The target is a bacterial protein annotated as nuclear protein SET.

Target sequence: MLLVASYLAPSTIHGIGVFAANFIPANTIIWEFTAAVDWRMTADEVAAFPEPYRSAFTAYIYVDDEGYYVLCGDNARYFNHSPTPNCDDAGAYTRTLRDIQAGEELTCDYFVFDQITRQHGLDVTSFVRVD

Starting minibinder: GKSSKELYKEFQEEAEKLNKLFHDIMQEFKANGGSVDSPKLQSLMQQFLEQKNKVNDLYEELLKQ

This is the structural model for those sequences.
Amino acid sequence: MLLVASYLAPSTIHGIGVFAANFIPANTIIWEFTAAVDWRMTADEVAAFPEPYRSAFTAYIYVDDEGYYVLCGDNARYFNHSPTPNCDDAGAYTRTLRDIQAGEELTCDYFVFDQITRQHGLDVTSFVRVD
Amino acid sequence: GKSSKELYKEFQEEAEKLNKLFHDIMQEFKANGGSVDSPKLQSLMQQFLEQKNKVNDLYEELLKQ
Repeated sequence: MLLVASYLAPSTIHGIGVFAANFIPANTIIWEFTAAVDWRMTADEVAAFPEPYRSAFTAYIYVDDEGYYVLCGDNARYFNHSPTPNCDDAGAYTRTLRDIQAGEELTCDYFVFDQITRQHGLDVTSFVRVD
Repeated sequence: GKSSKELYKEFQEEAEKLNKLFHDIMQEFKANGGSVDSPKLQSLMQQFLEQKNKVNDLYEELLKQ
């Protein structure tokens, strides 16, 4: 779940983004996988859901290095990609790489953590995990 | 019509309802041992799909701003 005050707003990168509500110092953990909020699913668990519901869920997933489907249960699912991100993702948590001012968009590098992005590359429309 | 501020507030509120439905689905799915045969879970899944479409419509309207 997101661990800092944040808000959703139109992004200059793509669609809707997650923005810092307040100043955040460098090296702050801003997101951590939280089993009460986030869901880590096996491929068999995903396949148990029939269409159209399976596709509706998979619009919000990333696939981790162990092949699990991870669904962020909060607004973290709107986190946009940048090749020059201000956050570093280390699988189970995300931390700031520098001081972040209030009103800055929080970004990460999808190639670091998401097997879908590694396998299929970036498509600007594929950042729309809401569809 | 709605202002950007009002539309943005509505989007955040409807996205929170989607988060709650996702949580309710997760809890029901786990309670049924990973089965979707629950009428309650099937109802929650239909509500999720409808709520997702509502959130998507608001998202697209915000992008037109």

All structures and effects on binding described here come from computation, and none has been measured.

What does M45V/F48M/V55M, in the binder's second helix, do to the starting design?

Result: This candidate scores about level with its parent, the starting design, which stays in place. Val45 keeps methionine's contacts with the target's Phe49 and Tyr53 and adds Phe57. Met48 still lies against target Ala56 and Phe57 but loses Tyr60, while position 55 remains marginal. These hydrophobic exchanges may be individually harmless, or they may offset one another.

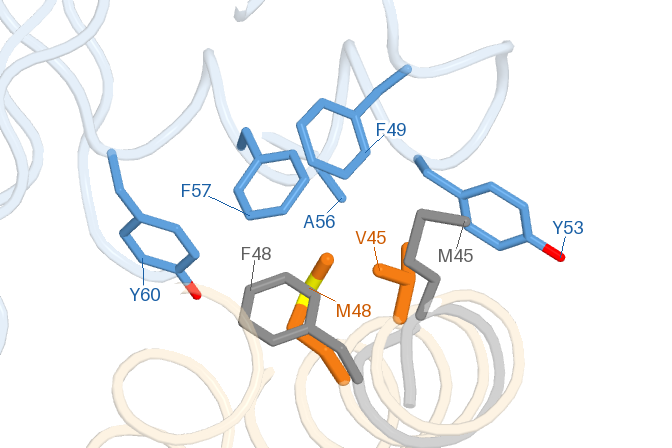
M45V and F48M near target Phe49, Tyr53, Ala56, Phe57 and Tyr60, with old side chains gray, new ones orange and target residues blue. Dashes in these pictures mark polar contacts in a single prediction; the text goes by what most predictions agree on, which may be fewer bonds.

What happens with F29L, late in the first helix?

Result: The candidate is predicted to bind worse and is set aside. The binder's Phe29 spans target Trp39, Glu45, Ala48 and Phe49, whereas leucine reaches only Trp39 and Phe49. Binder Ile25 also loses touch with Phe49. Leucine is still hydrophobic, so the missing ingredient is probably the reach and broad face of the ring.

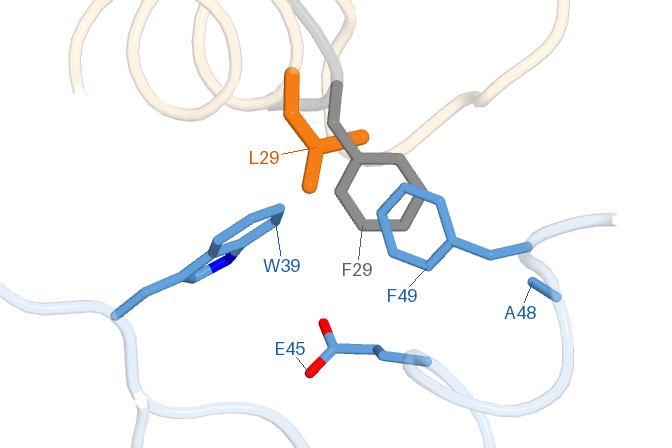
F29L beside target Trp39, Glu45, Ala48 and Phe49.

How does F22A/F29L/N56L, spread over both helices, fare?

Result: It scores far below the parent. Phe22, in the middle of the first helix, rests on target Trp39, Leu71 and Gly73, but alanine only grazes the first two. Leu29 keeps just target Phe49. Leu56 finds target Phe127 and Arg129, and binder Asp57 and Glu60 form salt bridges with that arginine. These peripheral gains apparently cannot repay the loss of central packing, and the parent stays.

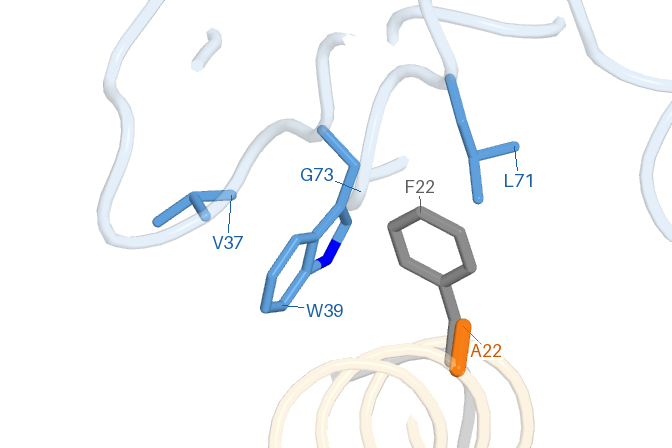
F22A with target Val37, Trp39, Leu71 and Gly73.

What is the effect of F48Y/K52R/N56D along the second helix?

Result: Predicted binding is essentially unchanged, so the parent is retained. Tyr48 keeps target Ala56 and Phe57 but loses Tyr60. Arg52 lies against Tyr60, as lysine did, and adds a hydrogen bond to the backbone of target Ala56. Position 56 has no lasting contact before or after. A new hydrogen bond need not bring a net gain, since both partners must give up bonds to water.

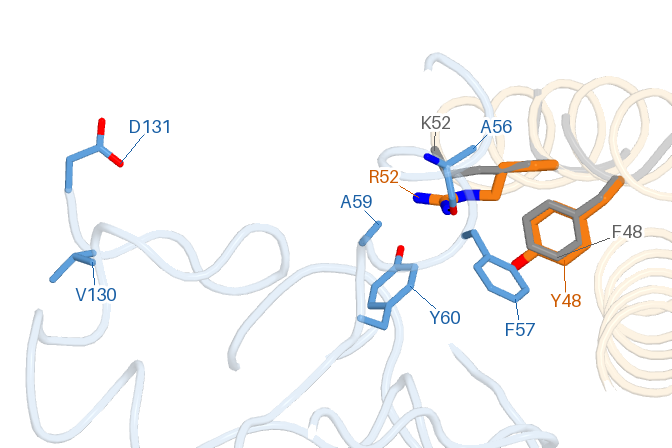
K52R and F48Y near target Ala56, Phe57 and Tyr60.

What does K30Y do near the end of the first helix?

Result: It is predicted to stabilize the complex, and this candidate becomes the parent. Lysine only brushed target Ala35 and Trp39. Tyrosine packs against Trp39 and Glu45 and hydrogen bonds to the glutamate, while binder Met26 gains contact with target Met41. A rigid ring with a polar tip seems well suited to a spot where an aromatic surface adjoins an acidic group.

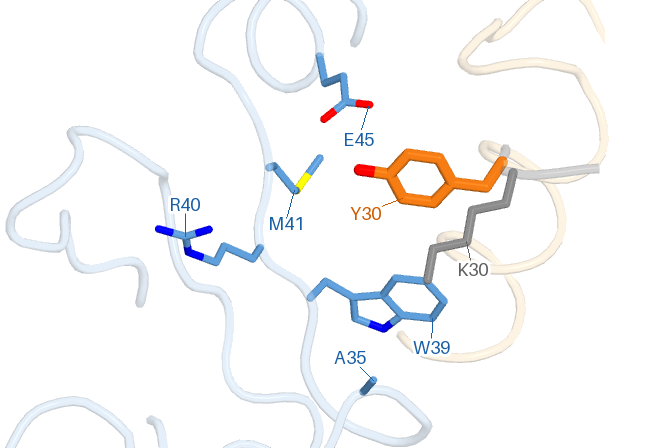
K30Y among target Ala35, Trp39, Met41 and Glu45.

With Tyr30 in place, what comes of E16Y/F22Q/H23N in the first helix?

Result: The candidate scores above its parent, and all three substitutions carry forward. Gln22 gives up phenylalanine's contacts with target Trp39 and Gly73, keeps Leu71, adds Phe57 and Arg77, and hydrogen bonds to Tyr53. Where histidine hardly met the target, Asn23 hydrogen bonds to Trp39 and the backbone of Gly73. Tyr16 has no stable contact in this model.

Amides can both donate and accept hydrogen bonds, which may suit this partly polar stretch of the target, though the credit cannot be divided among the substitutions.

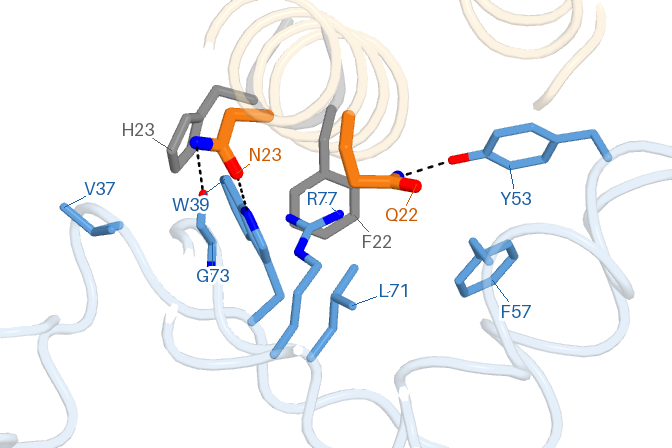
F22Q and H23N with target Trp39, Tyr53, Phe57, Leu71, Gly73 and Arg77.

How does V55I/E60D/L62A, toward the end of the second helix, compare?

Result: It scores about the same and is not adopted. The slightly longer Ile55 reaches target Ile16, while shortening Leu62 to alanine removes a contact with target Pro10. Neither acidic residue at position 60 engages the target consistently. One small hydrophobic contact appears to have been traded for another.

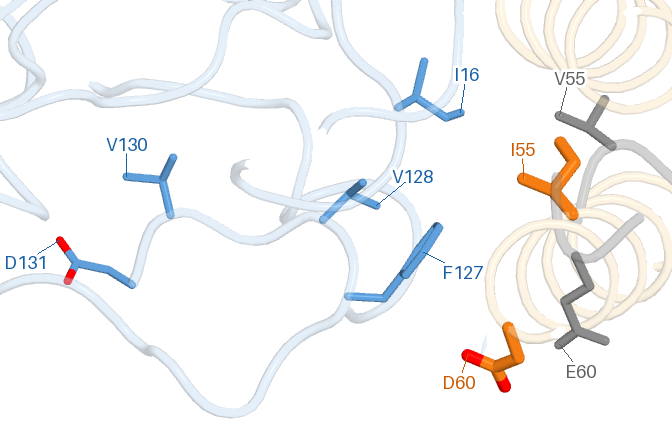
V55I and E60D with target Ile16, Phe127, Val128 and Val130.

What follows from M26S in the first helix?

Result: The candidate is predicted to bind much worse, and Met26 stays. Methionine's long, flexible side chain fits among target Trp39, Met41, Phe49 and Phe57, while serine touches only Trp39. The hydrogen bonds from binder Gln22 to target Tyr53 and from binder Asn23 to target Trp39 disappear too. This suggests that Met26 both fills a hydrophobic pocket and holds its polar neighbors in position.

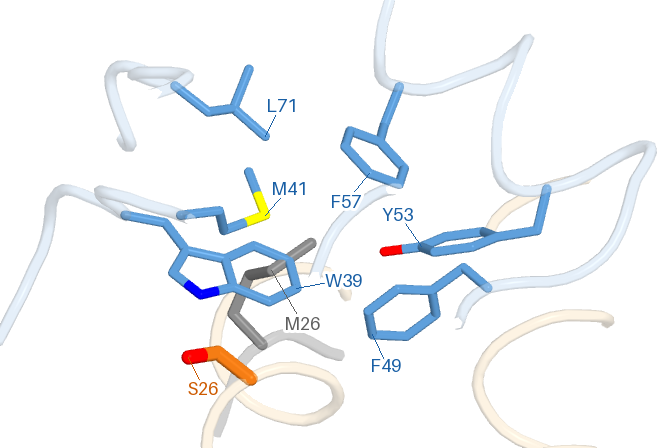
M26S among target Trp39, Met41, Phe49 and Phe57.

Where does F48L/K52W/Y59L, all in the second helix, land?

Result: It lands below the parent in score and is dropped. Leu48 keeps the contact with target Tyr53, and Trp52 adds target Val130 to lysine's contact with Ala56. Leu59 retains target Gly15 and Ile16 and picks up Phe127, but loses tyrosine's contacts with Pro10 and Val130. Replacing the rings at 48 and 59 with leucines may loosen the fit, although the contacts single out no cause.

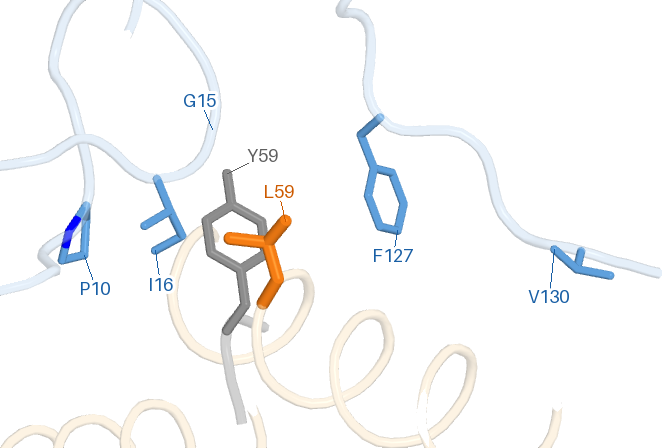
Y59L near target Pro10, Gly15, Ile16, Phe127 and Val130.

What about F48A on its own?

Result: It is predicted to destabilize the complex, so Phe48 is kept. The ring packs against target Tyr53, which alanine scarcely reaches. Binder Gln22 also loses its hydrogen bond to Tyr53 and its contact with target Leu71, while gaining a bond to Arg77. Since methionine and tyrosine were tolerated at 48 in earlier combinations, the position probably needs bulk more than phenylalanine specifically.

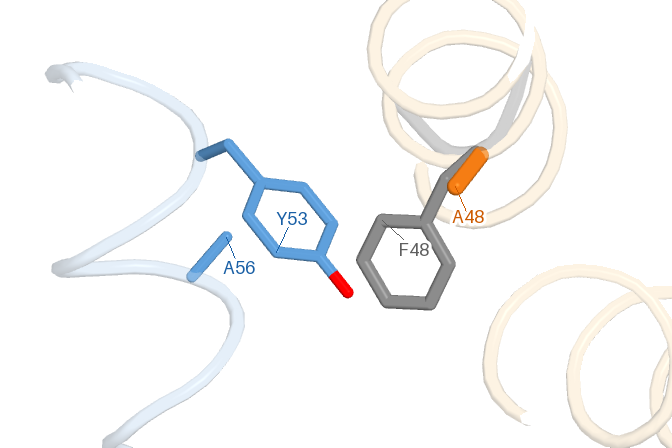
F48A beside target Tyr53 and Ala56.

How does the first helix respond to F11M/Q22W/Y30H?

Result: Predicted binding is worse, and the parent stands. Met11 keeps target Leu8 and trades Ile16 for Ala9. Trp22 touches target Phe57, Leu71 and Arg77, as glutamine did, but lacks the hydrogen bond to Tyr53. The shorter His30 stays on target Trp39 and loses Glu45 altogether. The lost polar links are a plausible cause, though neither is tested separately here.

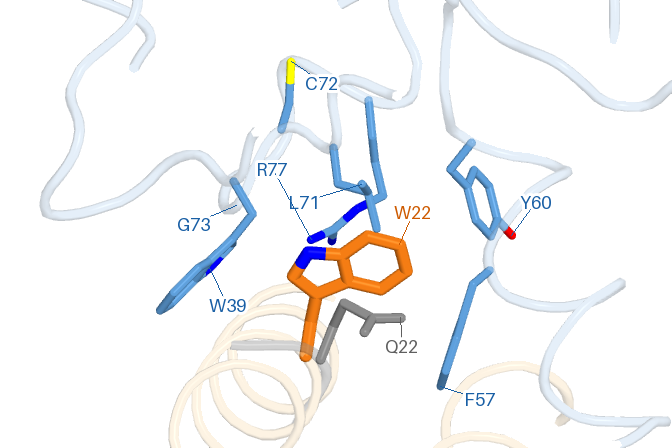
Q22W with target Trp39, Phe57, Leu71 and Arg77.

What does N23L do in the middle of the first helix?

Result: The score barely moves, and Asn23 remains. Leucine cannot make asparagine's hydrogen bonds to target Trp39 and the Gly73 backbone, but it packs against Val37 and Trp39 instead. The site seems to accept either polar bonding or hydrophobic contact from a side chain of this size.

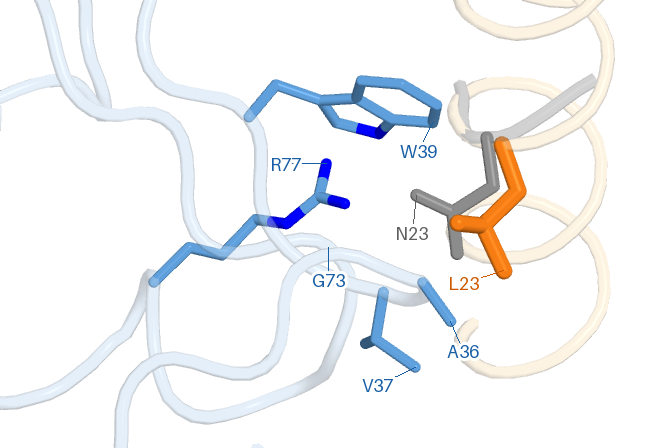
N23L near target Val37, Trp39, Gly73 and Arg77.

What is the outcome of Y8W/F29Y/L63K, which alters both ends of the interface?

Result: This candidate scores below the parent and goes no further. Trp8 meets target Tyr7, where tyrosine only skimmed Leu8 and Ala9, and Lys63 preserves leucine's contact with target Pro10. Tyr29 keeps target Phe49 but loses Glu45 and Ala48, and binder Ile25 slips off Phe49. The pattern echoes F29L and suggests that an added hydroxyl fits poorly here, although the other substitutions may contribute.

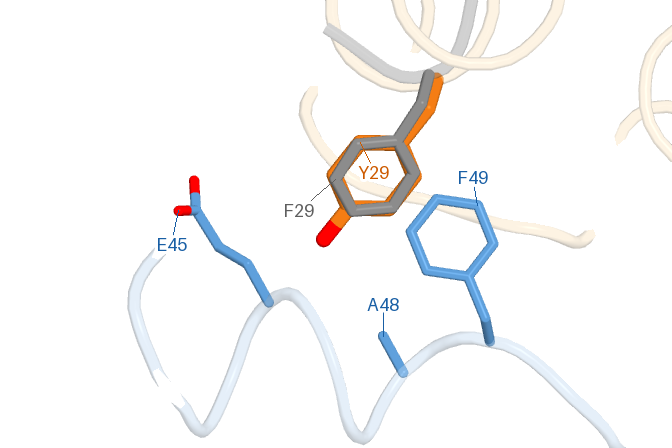
F29Y beside target Glu45, Ala48 and Phe49.

How does Y8M/F11M/E60P, toward the two ends of the binder chain, perform?

Result: It is predicted to bind about as well as the parent, which is kept. Met8 settles on target Ala9, and Met11 preserves phenylalanine's contacts with target Leu8 and Ile16 while adding Ala9. This patch appears to accept flexible hydrophobic side chains as well as rings. Position 60 stays clear of the target. Proline there could disrupt the second helix, but no net penalty shows.

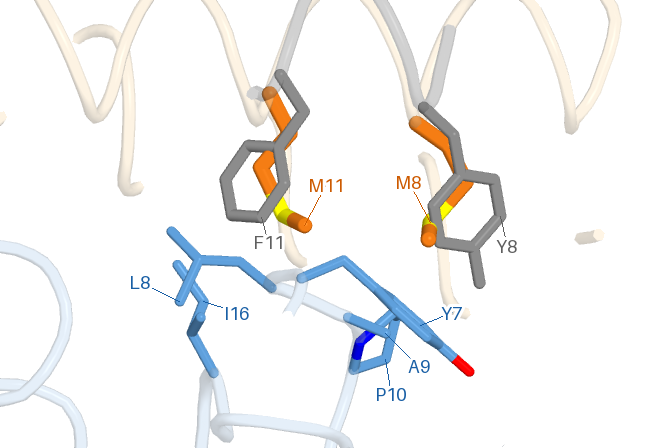
F11M and Y8M near target Leu8, Ala9, Pro10 and Ile16.

What does Q12T/N19Q/I25V bring to the first helix?

Result: The candidate is predicted to bind better and becomes the new parent. Thr12 preserves the hydrogen bond to the backbone of target Leu8. Gln19, one carbon longer than asparagine, keeps target Asp74 and the hydrogen bond to Asn75, and adds packing against Tyr78 and a backbone hydrogen bond with Arg77. Val25 stays on target Tyr53 but leaves Phe49.

Nearby, binder Phe11 shifts onto target Ala9 and Pro10, and binder Ala15 meets target Ile16. Binder Tyr16 now packs against target Leu8 and hydrogen bonds to its backbone. The gain may reflect this reseating of the helix as much as any single side chain.

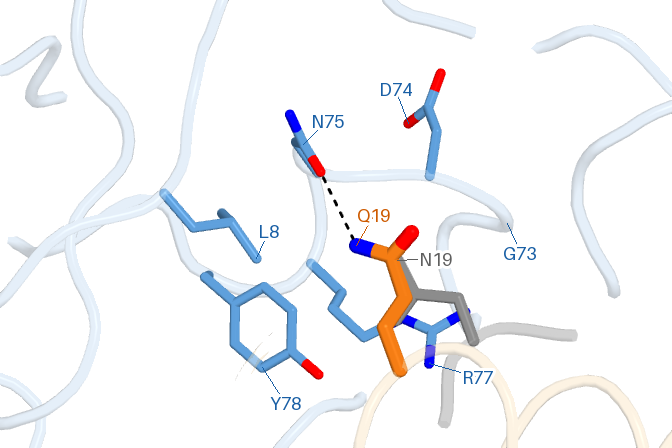
N19Q with target Asp74, Asn75, Arg77 and Tyr78.

On that background, what happens with Y8L/Y16F/N23S in the first helix?

Result: It scores below the parent and is not carried forward. Leu8 touches target Ala9 in place of Pro10. Phe16, lacking tyrosine's hydroxyl, loses both the hydrogen bond and the packing at target Leu8. Ser23 hardly reaches target Trp39 and drops asparagine's bonds to Gly73 and Arg77. Unlike leucine at 23, serine offers little packing in exchange, so the changes at both 16 and 23 may be costly.

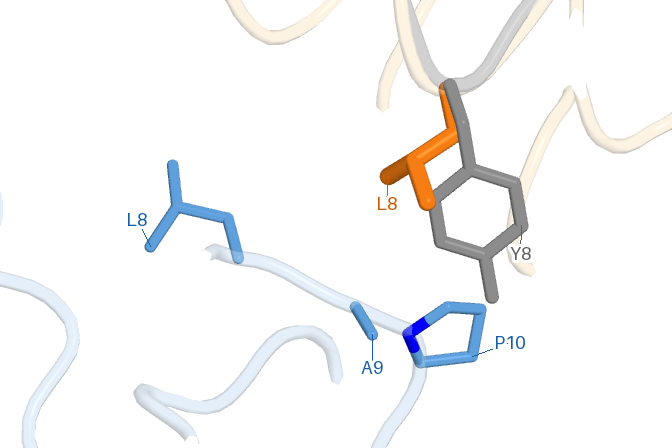
Y8L near target Leu8, Ala9 and Pro10, with the old binder laid onto the new pose.

How does N23S/Y30R/M45I, involving both helices, turn out?

Result: It is predicted to destabilize the complex substantially, leaving the parent in place. Ser23 touches target Trp39 but again lacks the bonds to Gly73 and Arg77. Arg30 stays on Trp39 and hydrogen bonds to the backbone of target Arg40, yet loses Glu45 despite their opposite charges. Ile45 keeps target Pro50 and Tyr53 but gives up Phe49, and binder Phe48 loses target Ala56 and Tyr60. These scattered losses probably add up.

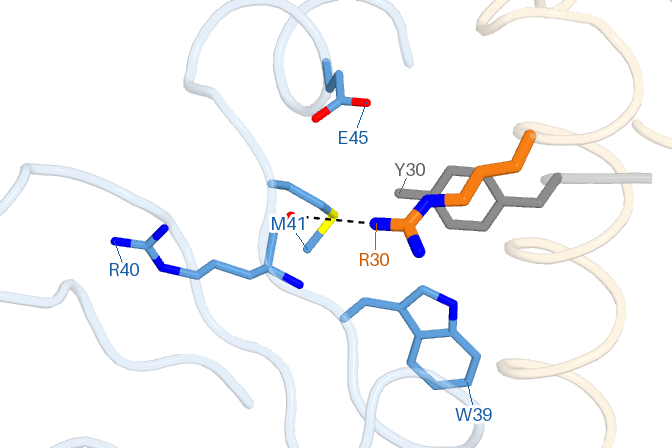
Y30R with target Trp39, Arg40, Met41 and Glu45.

What does T12Q/Y16E/Q42R do, with positions 12 and 16 returning to their starting residues?

Result: The candidate scores far below the parent and is discarded. Gln12 still hydrogen bonds to the backbone of target Leu8, but Glu16 has none of tyrosine's contacts there. Position 42, in the second helix, has no regular target contact in either form. Binder Phe11 loses target Ala9 and Pro10, and binder Ala15 loses target Ile16, which suggests that Thr12 and Tyr16 help seat this part of the helix.

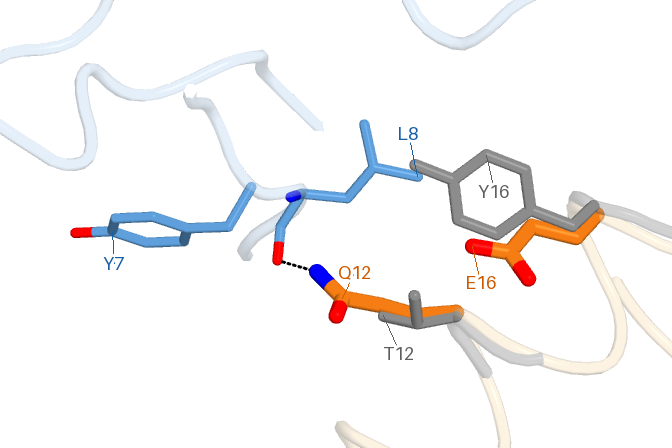
T12Q and Y16E beside target Tyr7 and Leu8, with the old binder laid onto the new pose.

What comes of Y16L/V36L/L49M, in the first helix, the connecting loop and the second helix respectively?

Result: Predicted binding is much worse, and the parent is retained. Leu36 adds target Pro50 to valine's contact with Phe49, and Met49 adds target Ala56 to leucine's contacts with Pro52 and Tyr53. However, Leu16 loses its hold on target Leu8, and binder Gln22 loses its hydrogen bond to Tyr53. Every candidate that replaces Tyr16 scores lower, which points to that residue, though each carries other substitutions too.

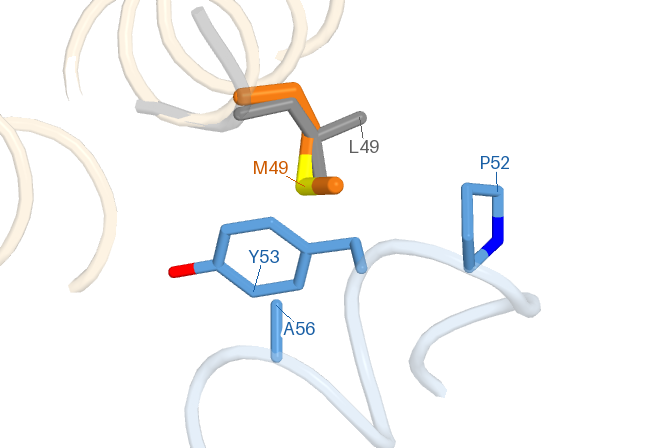
L49M near target Pro52, Tyr53 and Ala56, with the old binder laid onto the new pose.

The best design overall carries Q12T/E16Y/N19Q/F22Q/H23N/I25V/K30Y, all in the first helix. It scores far above the starting design, and its interface is modelled with confidence.

Final minibinder: GKSSKELYKEFTEEAYKLQKLQNDVMQEFYANGGSVDSPKLQSLMQQFLEQKNKVNDLYEELLKQ

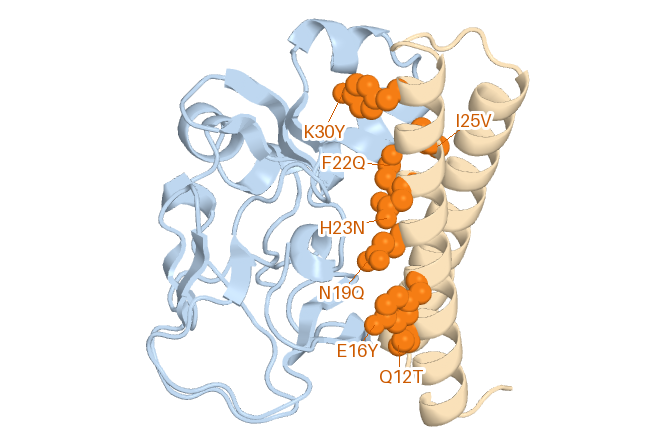
The whole final complex, with the target pale blue, the binder pale orange and side chains that differ from the start shown as orange spheres.

Against this target, the predictions favor a well-filled hydrophobic center. Single substitutions give the clearest evidence: the binder wants a long nonpolar Met26 among target Trp39, Met41, Phe49 and Phe57, a Phe29 ring across target Glu45, Ala48 and Phe49, and a bulky residue at 48 against target Tyr53. Tyrosine at 30 extends this center by packing on target Trp39 and hydrogen bonding to Glu45.

Beside that center, evidence from combined substitutions favors polar groups with the reach to find a partner. These are binder Gln22 for target Tyr53, binder Gln19 for target Asn75 and Arg77, and binder Thr12 and Tyr16 for the backbone of target Leu8. Position 23 accepts asparagine or leucine, and position 11 appears to take phenylalanine or methionine.

The predictions argue against shrinking binder positions 26, 29 or 48. With less certainty, they also disfavor alanine or tryptophan at 22, serine at 23, tyrosine at 29, and replacing Tyr16 or Tyr30. No candidate with substitutions in the second helix scores above its parent, even when it adds contacts, so the predictions favor keeping that helix's packing intact while refining the fit of the first.